The target is a nuclear transport factor 2 family protein from Actinomycetes.

Target sequence: MTAVATEADARVQESVRRFVAYCETGATEGLFAPDVFADITLPHWRIHVQGAEALISAKNGMHPPGGRTRVEKVLAGPTGYTLKVEERWEDGGQQWYCREAFLVDLDDEGRVTELSVYCTGDWDEALVARHGEAVSLLRP

Starting nanobody (VHH), numbered sequentially along the chain: QVQLQESGGGLVQAGGSLRLSCAASGSISDVIKVTWYRQAPGKQREWVATMMIHGHLTYASSVEGRFTLSRDNAKNTVYLQMNSLKPEDTAVYYCNLYLIPGTYWGQGTQVTVSS

Folding the sequences together gives this model.
């Protein structure tokens, strides 16, 4: 099926583009509503973040910008989307890896107002290698 | 405004032990992440170990089994216990504390391991 973009799809696609650009470069223009709320689930713990300034600080502190973000899937809905990604970045002589799912609600202006995050945790090079030795993925 | 002071470095013979401290000027009970890095002269900064909120710990493979992170919230201090030290552990060690919204660095403490 060939999907034709709608205005709702265009709003979602623009938000996805901005989200990915943020992860890769730190650019935040037009991405978050000032009062955005985030519910972030990590391995073994969960945190809440209120407000765009705090959320940007939290994300930058967890995953510095400058890496690569590969979009695995986008599922659009009437009020937002789900975005699945892989992130890869360099820090402290390690090439780091994680996978994340973001559940995103948008306002009428296409800014993120609610965000749920599920993250695998950050894998260092040794963990990535050990996983590759122990597990063969059927779909890489 | 959180200030960090690292201490506990020094000269030690190979096989020896040191405990590094990272003392904060304020409460660390809300710390999201504590990371230790090290940097030897002429080398890039190297990740050593991370403690996530509620105590989940990860270590670089080069130090796993020899180094142990811990914290004492009453003293607002994070520790890096370093056992079975090797000459390649010689570096300036830095702690990094992340509290939403800020991140804070210490000044570094020198560890020198002689053969």
């Amino acid at each position: 099926m060939t999907a034709v973009a709608t205005e709702a799809d265009a709003r979602v696609q623009e938000s996805v583009r901005r989200f990915v650009a943020y992860c890769e470069t730190g650019a935040t223009e037009g991405l978050f509503a000032p009062d955005v709320f985030a519910d972030i689930t990590l391995p073994h713990w969960r945190i809440h973040v209120q407000g765009a300034e705090a959320l940007i600080s939290a994300k930058n502190g967890m995953h510095p910008p400058g890496g690569r973000t590969r979009v695995e899937k986008v599922l659009a809905g009437p009020t937002g989307y789900t975005l699945k990604v892989e992130e890869r970045w360099e820090d402290g002589g390690q090439q780091w890896y994680c996978r994340e799912a973001f559940l995103v609600d948008l306002d009428d202006e296409g800014r993120v107002t609610e965000l749920s995050v599920y993250c695998t945790g950050d894998w260092d090079e040794a963990l990535v290698a050990r996983h590759g030795e122990a597990v063969s993925l059927l779909r890489p | 405004q959180v200030q960090l002071q690292e201490s506990g470095g020094g000269l030690v013979q190979a096989g020896g032990s040191l405990r590094l401290s990272c003392a904060a000027s304020g409460s660390i009970s809300d710390v999201i992440k504590v990371t230790w890095y090290r940097q030897a002269p002429g080398k890039q900064r190297e990740w050593v170990a991370t403690m996530m909120i509620h105590g989940h710990l990860t270590y670089a493979s080069s130090v796993e089994g020899r180094f142990t992170l811990s914290r004492d919230n009453a003293k607002n201090t994070v520790y890096l216990q370093m056992n079975s030290l090797k000459p390649e552990d010689t570096a300036v060690y830095y702690c990094n504390l992340y509290l939403i919204p800020g991140t804070y660095w210490g000044q570094g403490t020198q560890v020198t391991v002689s053969s």

All structures and binding effects here are computational predictions, with no experimental measurement behind them.

## Variant 1: positions 32, 98 and 102

In this binder, I32→G, Y98→Q and G102→S together are predicted to reduce binding sharply. In the parent, here the starting design, I32 of CDR1 rests against target I47. In CDR3, Y98 lies across S57, A58 and G61 of a target helix and hydrogen-bonds to the backbone of the first two, while G102 only grazes target S57. The variant cannot be placed reliably on the target. Removing hydrophobic surface from two loops at once may be the cause, but no single mutation can be blamed.

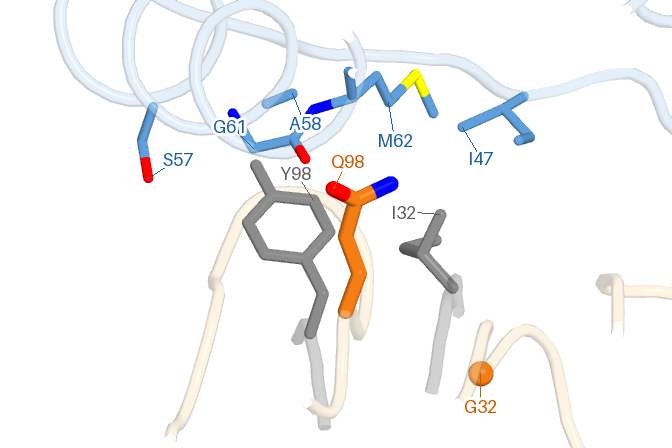
Y98→Q and I32→G near target I47, S57, A58, G61 and M62, with old side chains in gray, new ones in orange and target residues in blue. In every panel, a dashed line is a polar contact in that particular model; the text counts only contacts that most of the models share.

## Variant 2: positions 33, 98 and 101

The variant with K33→E, Y98→S and P101→N is expected to lose much of its affinity. The parent's K33, in CDR1, hydrogen-bonds to the backbone of target G61, and the backbone of its P101 bonds to target S57. Glutamate reverses the charge and cannot donate to a backbone carbonyl as lysine does. All three mutations alter residues that hold the same helix, and with no dependable model of the complex their effects cannot be separated.

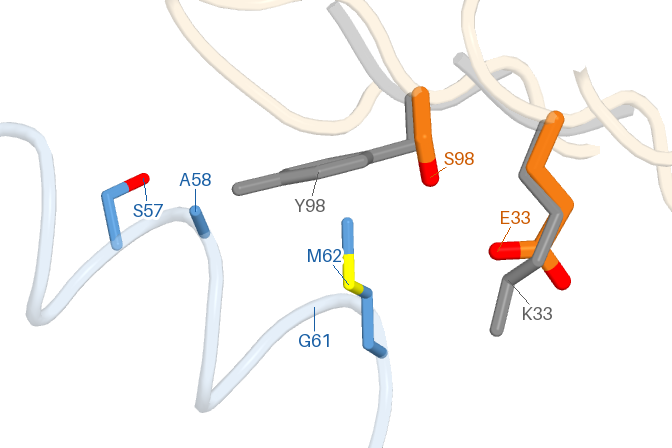
K33→E and Y98→S near target S57, A58, G61 and M62, with the variant laid onto the parent's pose.

## Variant 3: positions 32, 53 and 98

Combining I32→V, I53→W and Y98→N is predicted to destabilize binding. Binder V32 touches target W45 and M62 as well as I47, and in CDR2 the new W53 sits against target W45 just as isoleucine did. N98 keeps the hydrogen bond to target A58 and the contact with G61, but loses the bond to S57 and the packing against S57 and A58. The weaker hold on the helix could matter, though so could the added bulk at position 53.

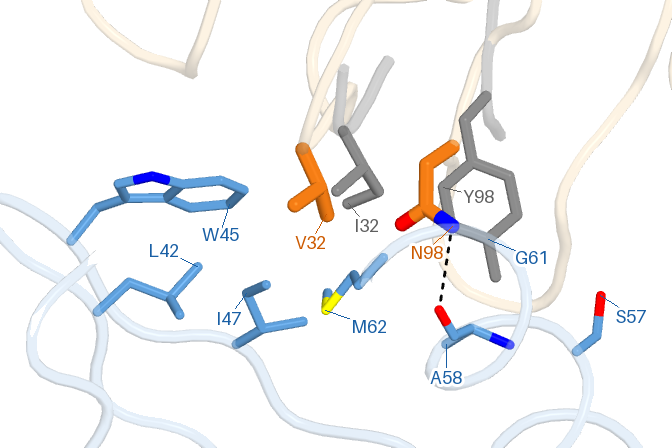
Y98→N and I32→V near target L42, W45, I47, S57, A58, G61 and M62.

## Variant 4: positions 53, 98 and 101

The variant carrying I53→L, Y98→A and P101→L behaves as a compromised binder in the predictions. Binder L53 keeps the contact with target W45, and binder I32 gains one with target M62. However, A98 hardly reaches target G61, and L101 only brushes target A54 and S57, without proline's backbone hydrogen bond. The loss plausibly comes from CDR3, although neither mutation there is isolated.

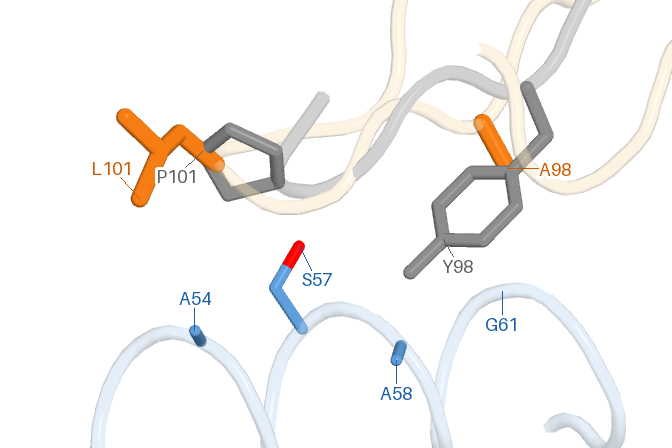
Y98→A and P101→L near target A54, S57, A58 and G61.

## Variant 5: positions 52, 59 and 98

With M52→E, Y59→V and Y98→H, predicted binding worsens greatly. In the parent's CDR2, M52 leans on target W45 and Y59 is at the very edge of contact with target D124. Glutamate puts a negative charge where a hydrophobic side chain met a tryptophan, which may be costly, and histidine changes the ring that covers the helix. No reliable pose emerges to test either explanation. The starting design remains the parent.

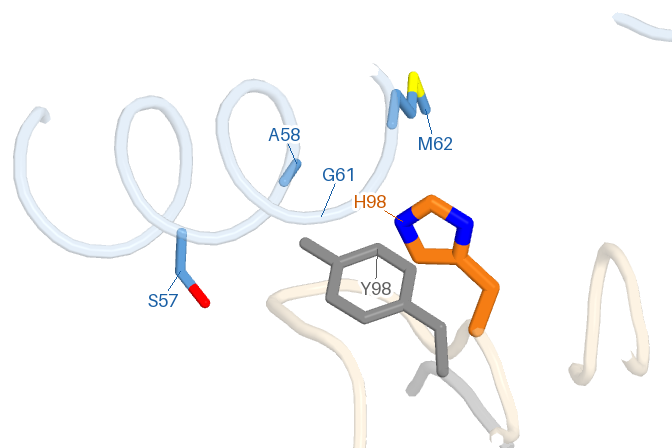
Y98→H near target S57, A58, G61 and M62.

## Variant 6: positions 53 and 54

In this binder, I53→V and H54→Y are predicted to boost binding. Valine preserves the contact with target W45. Binder H54 also packed only against W45, whereas the larger tyrosine spreads over target L42, P43, H44 and W45. Binder M52 loses its own contact with W45. The broader aromatic packing is the likelier source of the gain, though the mutations arrive together. Both are carried forward in the new parent.

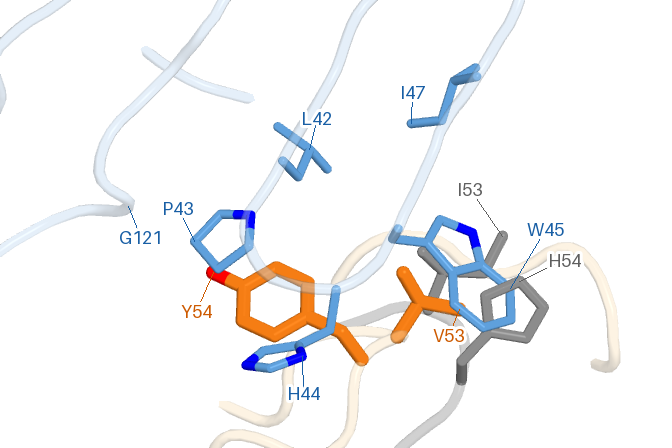
H54→Y and I53→V near target L42, P43, H44, W45, I47 and G121.

## Variant 7: position 54

The Y54→V variant is expected to lose a great deal of affinity. Valine still meets target H44 and W45 but falls short of L42 and P43. Binder H56 gains packing and a hydrogen bond with target H44, without making up the difference. This single mutation suggests that hydrophobicity alone is insufficient at position 54, and that the side chain needs the reach of a large ring.

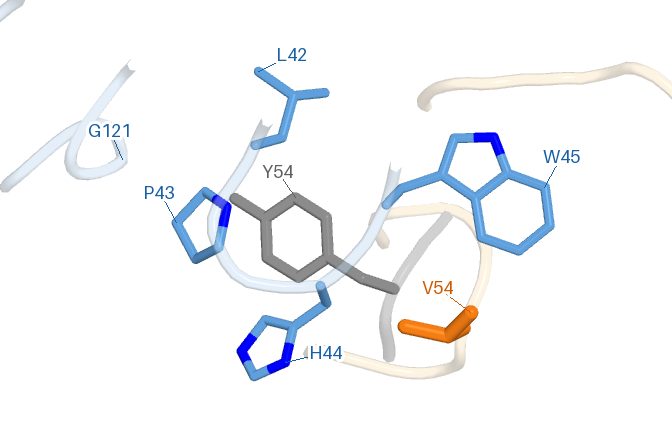
Y54→V near target L42, P43, H44, W45 and G121.

## Variant 8: position 54

Y54→N is predicted to be strongly destabilizing for binding. Of tyrosine's packing partners, asparagine retains only target H44, and binder K33 also loses its hydrogen bond to target G61. A small polar amide appears poorly suited to the largely nonpolar surface of target L42, P43 and W45.

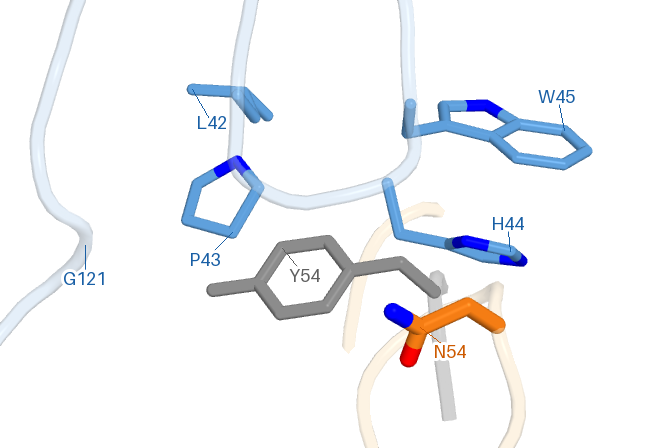
Y54→N near target L42, P43, H44, W45 and G121.

## Variant 9: positions 54 and 100

The variant pairing Y54→N with I100→L behaves as a badly compromised binder in the predictions. Binder N54 touches target H44 and now hydrogen-bonds to the backbone of P43, but that bond does not appear to replace the ring. In CDR3, the parent's I100 contacts target I47, V49 and A58, whereas leucine keeps only A58. Since Y54→N alone already causes a large predicted loss, the cost of I100→L is uncertain.

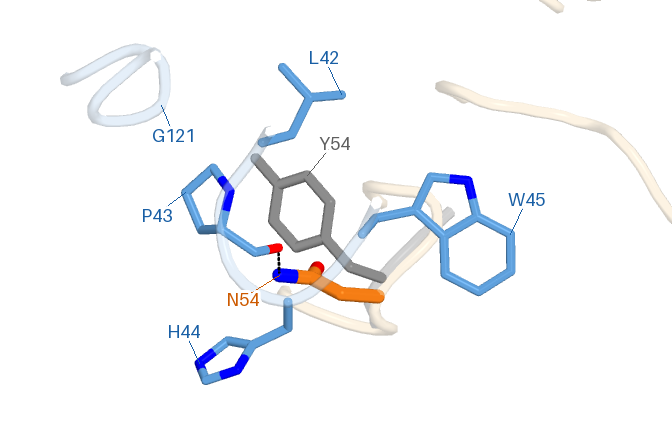
Y54→N near target L42, P43, H44, W45 and G121.

## Variant 10: positions 59 and 102

With Y59→W and G102→R, predicted binding holds about steady. Binder W59 gives up tyrosine's marginal contact with target D124, and R102 skims target S57 as glycine did. Both positions are peripheral, which probably explains why bulky side chains are tolerated. The bond from binder K33 to target G61 and the packing of binder I100 on target A58 disappear without an evident penalty. Neither mutation is kept.

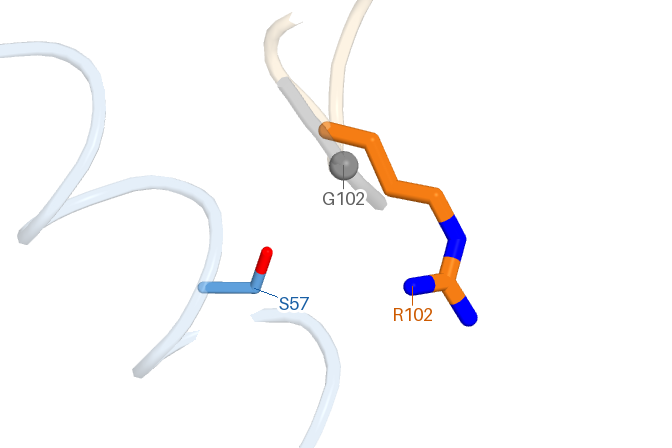
G102→R beside target S57.

## Variant 11: positions 33 and 102

In this binder, K33→F and G102→N are predicted to reduce binding. The parent's K33 hydrogen-bonds to the backbone of target G61 and M62. Phenylalanine cannot do so, and instead packs against target V49, A54, S57 and A58 with the nanobody in a different pose. Binder N102 has no lasting contact. Lysine may help set the binding orientation, but the second mutation leaves this unproven.

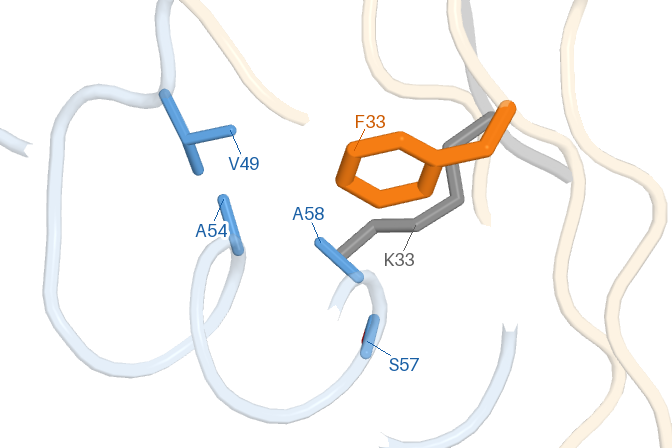
K33→F near target V49, A54, S57 and A58, with the parent laid onto the new pose.

## Variant 12: positions 32, 52 and 58

The variant with I32→L, M52→F and T58→S is expected to gain affinity. Binder L32 adds target M62 to the existing contact with I47. In CDR2, M52 scarcely reached target M62, while F52 packs against target W96 and D122. Binder T58 only grazed target D124, but serine hydrogen-bonds to it and also touches W96.

Unchanged residues gain contacts too: binder K33 packs against target M62, and binder Y54 reaches target G121 and bonds to the backbone of D122. CDR2 seems to sit more closely on the target, though the credit cannot be divided. All three mutations enter the new parent.

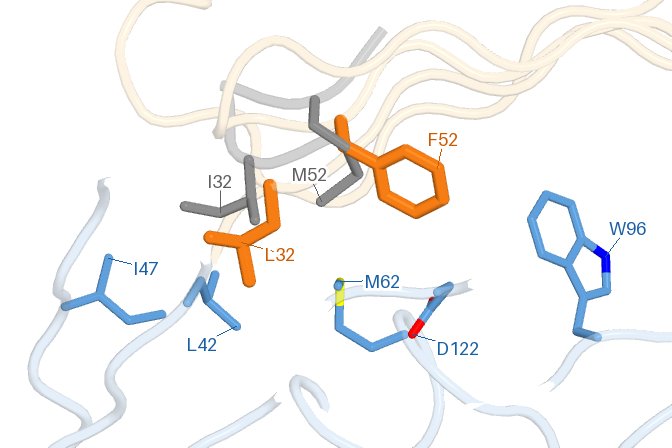
I32→L and M52→F near target L42, I47, M62, W96 and D122.

## Variant 13: position 98

Y98→V is predicted to stabilize binding. The parent's tyrosine covers target S57, A58 and G61 and bonds to the A58 backbone, whereas valine touches only G61. Binder I100 also loses its packing on target A58, and binder P101 its backbone bond to target S57. The contacts do not explain the gain.

Tyrosine is evidently dispensable in this parent. The earlier replacements at position 98 came with other mutations and in a different background, so their losses cannot be assigned to that position alone. This variant becomes the parent.

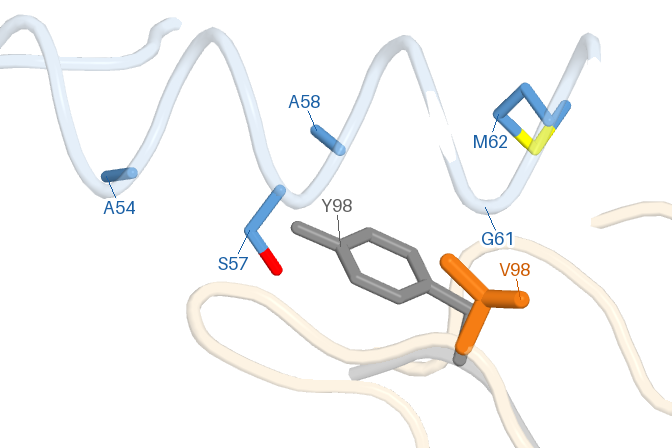
Y98→V near target A54, S57, A58, G61 and M62.

## Variant 14: positions 28, 101 and 103

The variant carrying I28→V, P101→L and T103→N behaves much like the parent in the predictions. Binder position 28 makes no stable contact with either side chain. In CDR3, L101 trades faint contacts with target A54 and S57 for packing against E53, and N103 stays marginal, as threonine was. Binder I100 gains packing on target A54 and backbone hydrogen bonds with S57 and A58. The additional contacts bring no clear benefit, and the parent stays.

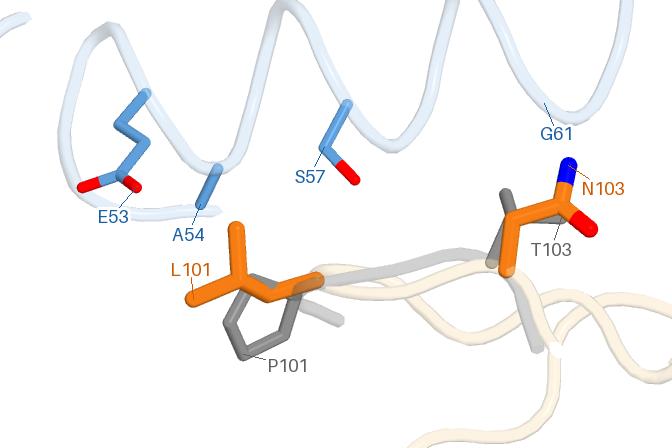
P101→L and T103→N near target E53, A54, S57 and G61.

## Variant 15: position 103

With T103→N alone, predicted binding is essentially unchanged. Threonine and asparagine both just brush target S57 and G61, so exchanging one small polar side chain for another at this edge probably has little to act on. The mutation is not kept.

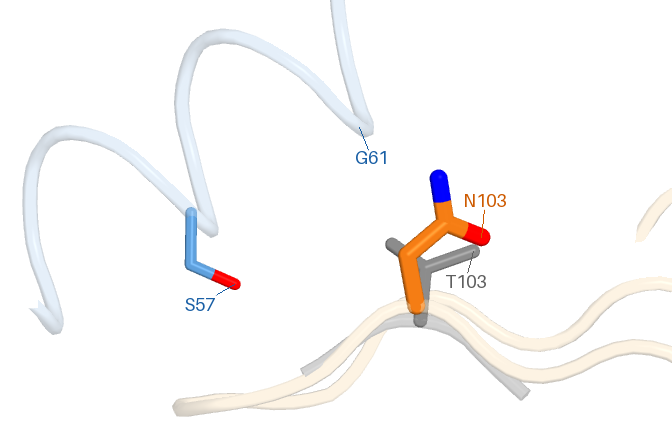
T103→N near target S57 and G61.

## The resulting design

Variant 13 is the best design overall. It differs from the start by I32→L, M52→F, I53→V, H54→Y, T58→S and Y98→V, with far better predicted binding and a confidently modelled interface.

Final sequence: QVQLQESGGGLVQAGGSLRLSCAASGSISDVLKVTWYRQAPGKQREWVATMFVYGHLSYASSVEGRFTLSRDNAKNTVYLQMNSLKPEDTAVYYCNLVLIPGTYWGQGTQVTVSS

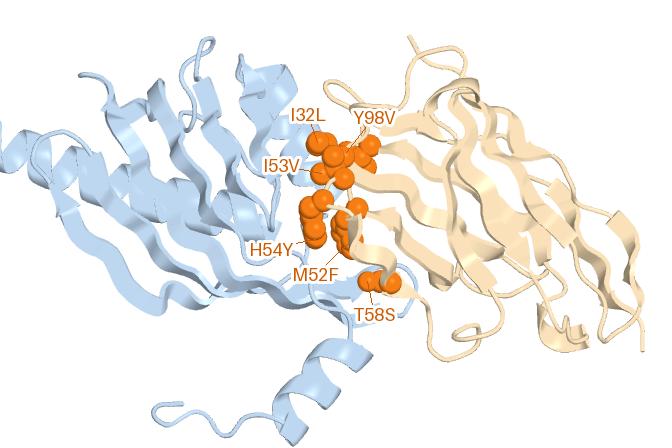
The final complex, with the target in pale blue, the binder in pale orange and the side chains that differ from the start as orange spheres.

## What this target wants from a binder

The predictions most clearly favor a large aromatic side chain at binder position 54. Tyrosine covers target L42, P43, W45 and G121 and bonds to the D122 backbone, while valine and asparagine are heavily penalized. Nearby, the favored binder residues are F52 against target M62, W96 and D122, V53 against W45, and S58 bonding to D124. In CDR1, hydrophobic L32 suits target I47, A58 and M62, and K33 supplies a donor for the G61 and M62 backbone. Support for these five residues comes from combined mutations and modelled contacts, so it is less direct.

The binder's framework also carries the interface. Its Y37 bonds to target D91, and its W47 packs against target G92, Q94 and W96, with a backbone bond to G92. Neither is varied here, so both are sensible to retain.

Along the helix, the predictions favor compact valine over tyrosine at binder position 98, with I100 resting on target V49. The mutations tried at binder positions 28, 59 and 101 to 103 bring no predicted gain. Avoid small side chains at position 54, and be wary of glutamate at 33 or 52, phenylalanine at 33 and glycine at 32, each seen only in a combination predicted to bind worse. Extra contacts alone do not reliably signal better predicted binding on this target.